The target was an SCP domain-containing protein from Nocardioides.

Target sequence: MTKIFRLVACTVLGLALGMAGSPSEAAVVAPSGVTRSVVSVQDVVPTRLLIQRLLEDRVLALTNVERRKHGCPTLRANTYLRKSARGHTVTMAAHDLMSHQLPGEPYFSRRITRAGYRGWSSVAENVARGFSGPSSVVRAWMNSPSHRRNILNCRYRDLGVGVALDGGQLWWTQNFGRR

Starting minibinder sequence: MEIQELELEMDISPEDYEEDKGFVKMIFLAVLKHLGYDVDEDSIEVKVDKKENIVTARGEVVKR

A model of the two together, with the target as the first chain:
Amino acid sequence: MTKIFRLVACTVLGLALGMAGSPSEAAVVAPSGVTRSVVSVQDVVPTRLLIQRLLEDRVLALTNVERRKHGCPTLRANTYLRKSARGHTVTMAAHDLMSHQLPGEPYFSRRITRAGYRGWSSVAENVARGFSGPSSVVRAWMNSPSHRRNILNCRYRDLGVGVALDGGQLWWTQNFGRR
Amino acid sequence: MEIQELELEMDISPEDYEEDKGFVKMIFLAVLKHLGYDVDEDSIEVKVDKKENIVTARGEVVKR
Repeated sequence: MTKIFRLVACTVLGLALGMAGSPSEAAVVAPSGVTRSVVSVQDVVPTRLLIQRLLEDRVLALTNVERRKHGCPTLRANTYLRKSARGHTVTMAAHDLMSHQLPGEPYFSRRITRAGYRGWSSVAENVARGFSGPSSVVRAWMNSPSHRRNILNCRYRDLGVGVALDGGQLWWTQNFGRR
Repeated sequence: MEIQELELEMDISPEDYEEDKGFVKMIFLAVLKHLGYDVDEDSIEVKVDKKENIVTARGEVVKR
């Protein structure tokens, strides 16, 4: 079980009276006879998809913060670019290998076209793994000259982000486009 | 009446939390709502464990 997102339930009626002074603690306090139950919410398929979408949307928002700071137009969310980014992210996670092209995969530009983003004049891709959240991954890309150049290319108009929770870490892909 | 508290442990770095506190609370609320709980937003507390690199949100809830 990965530790990325774990829900802990505490059934507390009798315990709440004994624990009234513990509002700031993040841990479950279990007096005698009470067992802490832990559920990895990412293992529940609808919840995992929700978390992945929330992370993807936040990466787009933070990418646009950086673009606004540097005078670029904001990027629009694009369903086909998201589909392409999600597919590649799942493939990287399944192979435990970060690359722009895994064995048996087409180049990212072909993946983008196959996903439905057609008639583009320019596309690009950033990938990452192991960053715990949207702020750290966007910061990491901004501190890498090649990735930063993709984010700050003012010619792009569209972005799709893919996130995968797998193997105890997060995998990230940005696919940029201009039609 | 049953008062429940739920915690969500997140492998989010302390730095990510500090830079985007609203997002961490939004994840907590969205996940719990999806699971059928109404959260008392004024009860939400966040604990940072820098050693384990974990952020935990907790709050009082009522099952819908």

All structures and effects reported here were predicted computationally rather than measured.

## Design 1: D16S

Asp16, in the binder's first helix, hydrogen-bonded to target Ser132, Gly133 and Ser136. With D16S, the modelled complex seemed far more loosely bound. The binder could no longer be placed reliably, perhaps because the shorter, uncharged serine could not sustain this network.

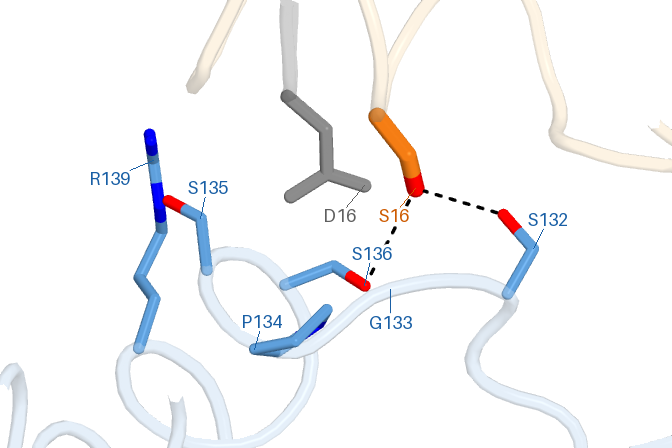
D16S, with the old side chain in gray, the new one in orange, and target residues including Ser132, Gly133 and Ser136 in blue. The close-ups each come from a single predicted structure, whose polar contacts are dashed; the text goes by what most predictions agree on, which may be fewer bonds.

## Design 2: E5Y, L6I and E9D

In the binder's first strand, Glu5 and Glu9 formed backbone hydrogen bonds with target Cys10 and Arg6, respectively, while Leu6 rested against target Ala9. Predicted binding strength for the E5Y, L6I and E9D variant was far lower than for the parent sequence. No dependable arrangement emerged, and the loss could not be assigned to one edit.

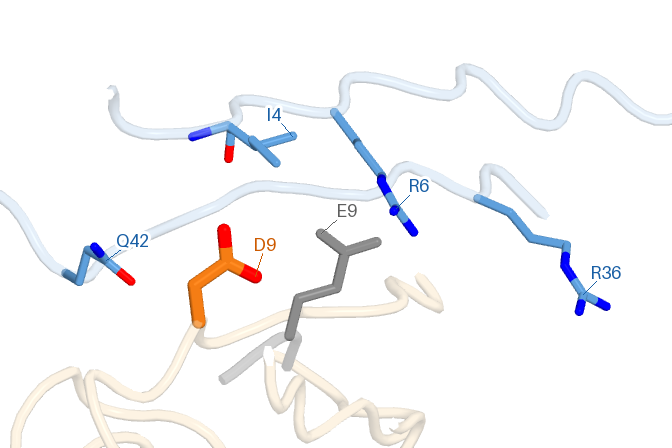
E9D, shown with target Ile4, Arg6, Arg36 and Gln42.

## Design 3: F23V and H34Y

On the binder's second helix, Phe23 lay against target Leu54, Leu55, Arg58 and Pro134, and His34 against target Pro46, Thr47 and Leu50. Together, F23V and H34Y were predicted to be a large setback. The new contacts were uncertain, but valine may have underfilled the ring's site, or tyrosine may have crowded its neighbours.

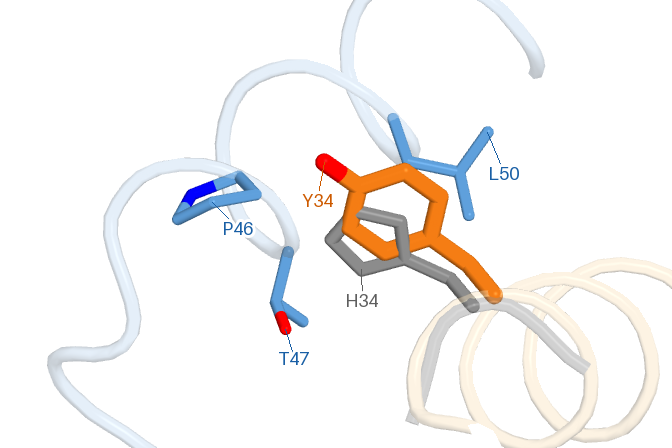
H34Y, shown with target Pro46, Thr47 and Leu50.

## Design 4: E5I

Binder Glu5 paired with target Cys10 through the backbone. With E5I, the complex was predicted to be more loosely bound. Isoleucine kept that hydrogen bond, although the binder shifted, so the local contact did not explain the decline.

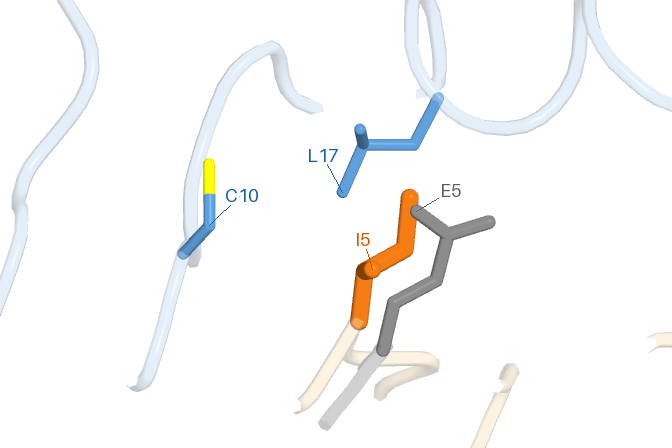
E5I, shown with target Cys10 and Leu17.

## Design 5: F23G and E52P

F23G removed the binder's ring from the patch around target Leu54 and Leu55, while E52P replaced a loop glutamate with no stable target contact. Computed binding strength fell far below that of the parent sequence. The binder had no reliable placement, plausibly because glycine sacrificed both nonpolar contact and helix stability, although the proline may have contributed.

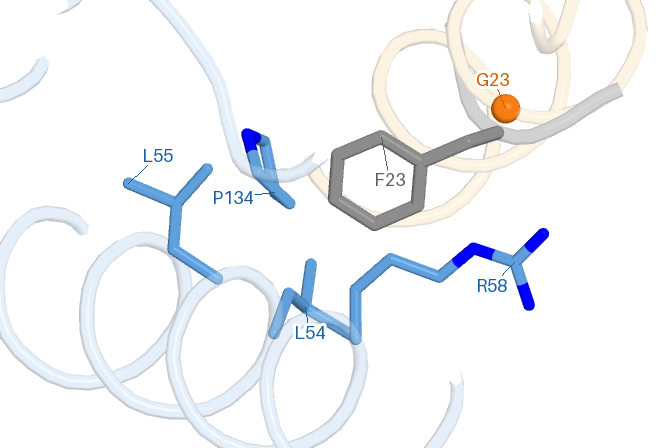
F23G, with the variant superimposed on the parent's pose, beside target Leu54, Leu55, Arg58 and Pro134.

## Design 6: D11E, F23L and E45P

Binder Asp11 touched target Lys3 and Ile4, Phe23 occupied the Leu54 patch, and Glu45, in the third strand, had no regular target partner. The combination of D11E, F23L and E45P was predicted to be a major setback. No trustworthy contacts could be assigned. Leucine may have replaced the flat ring poorly, or proline may have disrupted the strand.

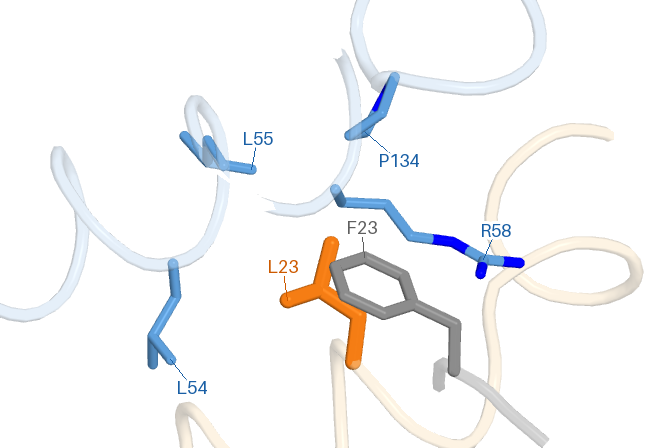
F23L, shown with target Leu54, Leu55, Arg58 and Pro134.

## Design 7: M1R

The binder's terminal Met1 made no lasting contact with the target. With M1R, the modelled complex seemed less tightly bound. The binder moved, but arginine found no stable partner either, leaving the result unexplained.

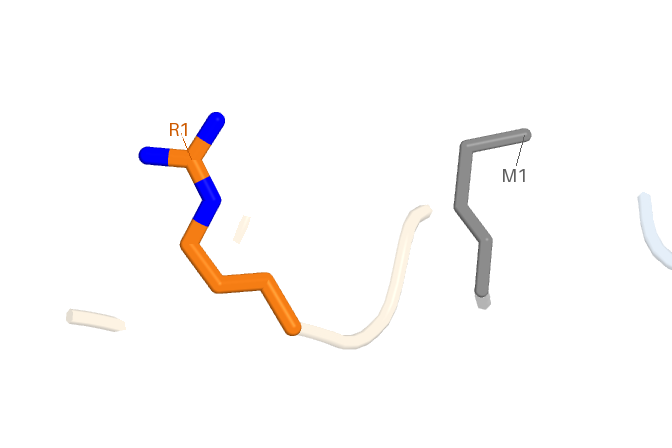
M1R, with the parent superimposed on the new pose and no target residue near enough to draw.

## Design 8: D11P and V61A

Binder Asp11, in the loop after the first strand, lay against target Lys3 and shared a backbone hydrogen bond with target Ile4. Val61, in the binder's fourth strand, had no persistent target contact. Predicted binding strength for the D11P and V61A variant was higher, and it became the parent sequence.

The binder repositioned, bringing Pro11 against target Ile51 and Ile12 against target Gly133. Binder Ser13 now bonded to target Ser132 through both backbone and side chain, while His34 lost contact with target Thr47. Proline's rigid, nonpolar ring may have suited this hydrophobic surface better than a carboxylate. Ala61 had no regular target partner, but an indirect contribution could not be excluded.

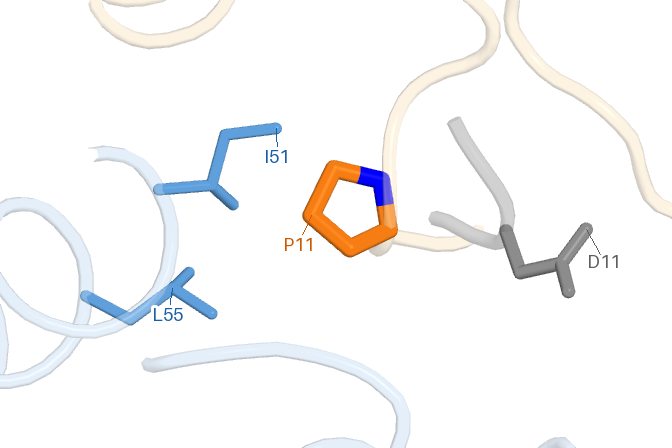
D11P, with the parent superimposed on the new pose, beside target Ile51 and Leu55.

## Design 9: E5I and T56I

In the new parent sequence, neither Glu5 nor the fourth-strand Thr56 consistently touched the target. E5I with T56I was predicted to be a setback. Ile5 formed backbone hydrogen bonds with target Cys10 and Thr35 and leaned against target Arg36. Elsewhere, binder Ile12, Ser13 and Glu19 lost interactions with target Gly133, Ser132 and Ser135, respectively, which may have outweighed those gains.

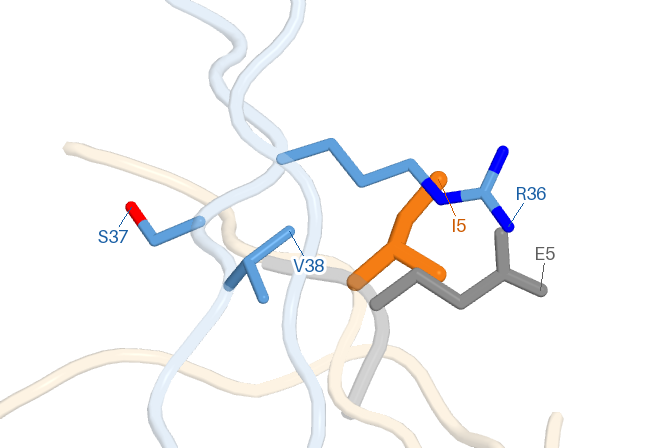
E5I, shown with target Arg36, Ser37 and Val38.

## Design 10: S13N and D16L

Binder Ser13 hydrogen-bonded to target Ser132, and Asp16 to target Ser132, Ser135 and Ser136. With S13N and D16L, the predicted complex seemed much more loosely bound. Asn13 merely rested against Ser132, and Leu16 only grazed the surface. As the binder shifted, its Glu19 exchanged a salt bridge with target Arg139 for hydrogen bonds to target Ser132 and Gly133. Leucine's nonpolar side chain probably suited this site poorly, though its effect was not isolated.

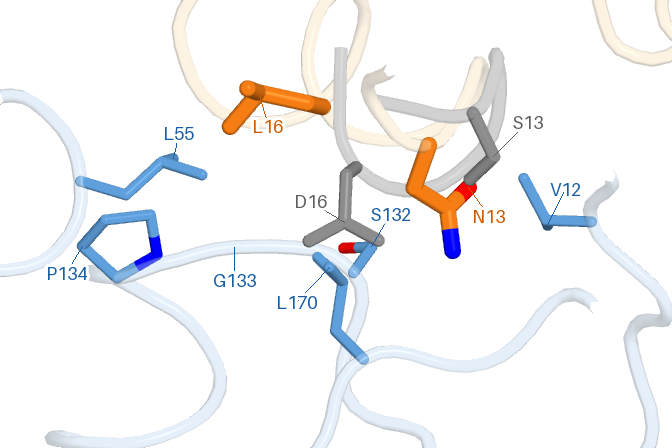
D16L and S13N, with the parent superimposed on the new pose, beside target residues including Leu55, Ser132, Gly133 and Pro134.

## Design 11: I3K

Ile3, near the binder's amino terminus, had no stable target partner. I3K was likely a wash for predicted binding and was not retained. Lys3 was similarly unengaged. A shift brought binder Asp16 against target Ser132, while Glu19 lost contact with target Ser135 and Val31 with target Thr47 and Ile51, apparently with little net effect.

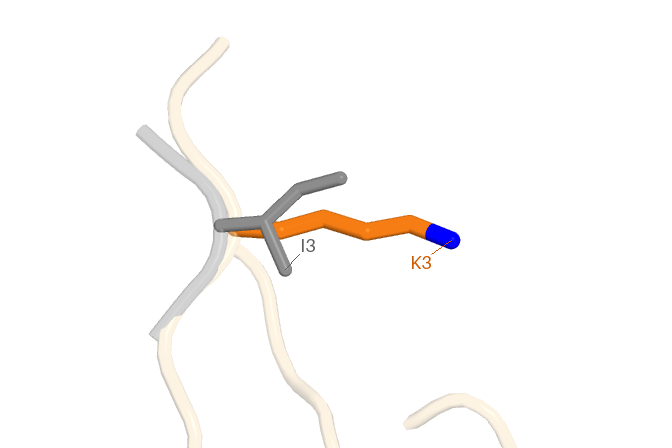
I3K, with the parent superimposed on the new pose and no target residue within drawing range.

## Design 12: E5N

Glu5 still lacked a consistent target contact in the parent sequence. Computed binding strength for the E5N variant was lower. Asparagine gained a backbone hydrogen bond with target Cys10, which did not account for the loss. Since polar and nonpolar replacements had both fared poorly, glutamate's charge may have mattered.

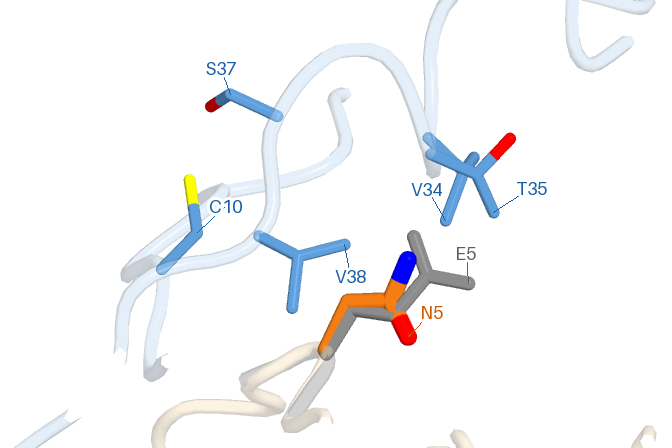
E5N, with the parent superimposed on the new pose, beside target residues including Cys10, Thr35 and Val38.

## Design 13: E2K, L8I and V48A

Binder Glu2 only brushed target Thr11 and Val12, while the strand residues Leu8 and Val48 had no lasting target contacts. E2K, L8I and V48A together were predicted to be an improvement, and all were carried forward. Ile8 settled against target Val41 and Gln42, whereas Lys2 and Ala48 had no regular partners on the target. Beta-branched isoleucine favors strands and may have steadied this edge, although no design tested it alone.

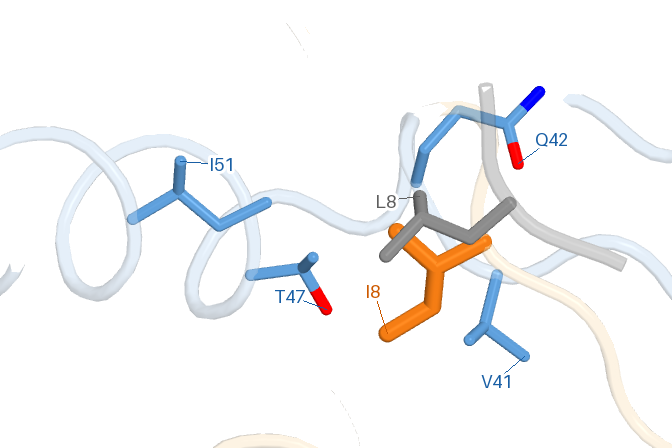
L8I, shown with target Val41, Gln42, Thr47 and Ile51.

## Design 14: D16Q and R58Y

Binder Asp16 hydrogen-bonded to target Ser132, Gly133, Ser135 and Ser136. The binder's own Arg58, in its fourth strand, touched target Val38 near the like charge of target Arg36. With D16Q and R58Y, the modelled complex seemed far more loosely bound, and its geometry became uncertain. Any relief of repulsion was perhaps outweighed by replacing the compact carboxylate with a longer, neutral amide, though tyrosine may also have fitted badly.

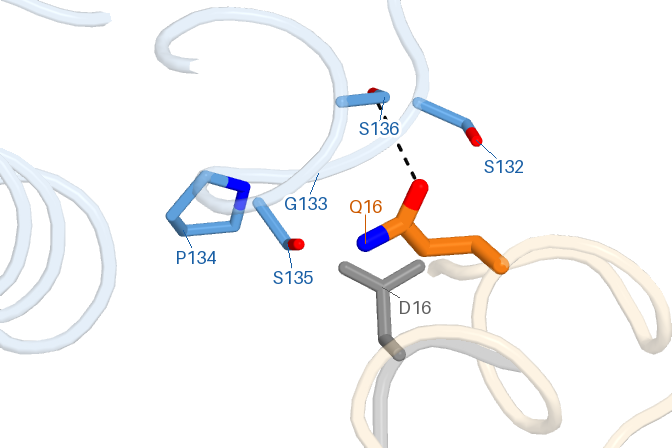
D16Q, shown with target Ser132, Gly133, Pro134, Ser135 and Ser136.

## Design 15: E9K

Binder Glu9 lay against target Gln42 and hydrogen-bonded to it through the backbone. Predicted binding strength for the E9K variant exceeded that of the parent sequence, and the edit was kept. Lys9 preserved both interactions and also reached target Phe5. The binder shifted, bringing Pro11 against target Leu170, while Ser13 and Asp16 lost side-chain hydrogen bonds to target Ser132. Added nonpolar contact, partly from lysine's long aliphatic stem, may have more than compensated.

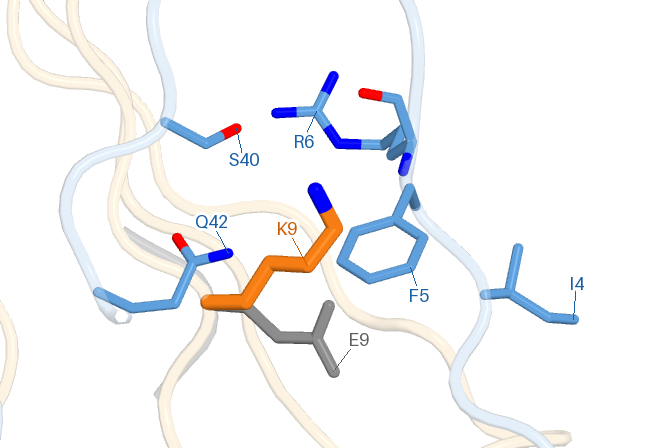
E9K, with the parent superimposed on the new pose, beside target residues including Phe5, Ser40 and Gln42.

## The resulting design

The best design carried E2K, L8I, E9K, D11P, V48A and V61A. It was predicted to bind far better than the starting minibinder, with a confidently modelled interface.

Final sequence: MKIQELEIKMPISPEDYEEDKGFVKMIFLAVLKHLGYDVDEDSIEVKADKKENIVTARGEAVKR

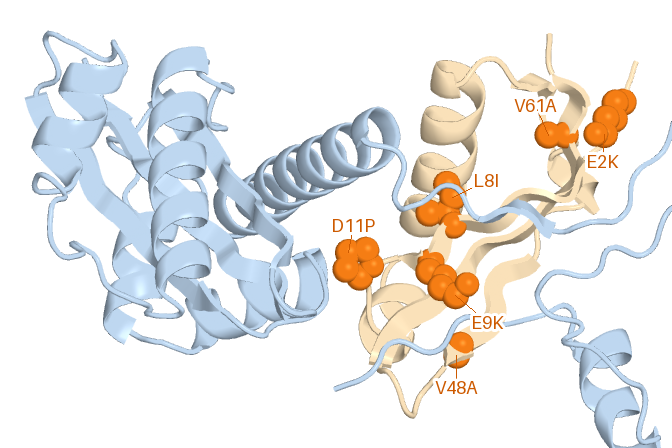
The whole final complex, with the target in pale blue, the binder in pale orange, and side chains that differ from the start as orange spheres.

The predictions favored a compact polar anchor at target Ser132 to Ser136, provided by binder Asp16 and the backbone of Ser13. Nearby, binder Glu19 and Asp20 formed salt bridges with target Arg139 and Arg58. The target helix from Thr47 to Leu55 was met by a largely nonpolar binder face comprising the aromatic Phe23, Met26, Ile27, Val31 and His34. Every design that replaced Asp16 or Phe23 was predicted to bind far worse, although Phe23 was never edited alone.

The favored binder also paired the backbone of Glu5 and Glu7 with the target strand around Val39. It placed a branched hydrophobic residue at position 8 against target Val41, a lysine at position 9 against target Phe5, and a proline at position 11 against target Leu165 and Leu170; of these three, only the lysine was tested separately. The predictions argued against losing the carboxylate at binder position 5 or 16, shrinking the aromatic side chain at position 23, or placing arginine at position 1.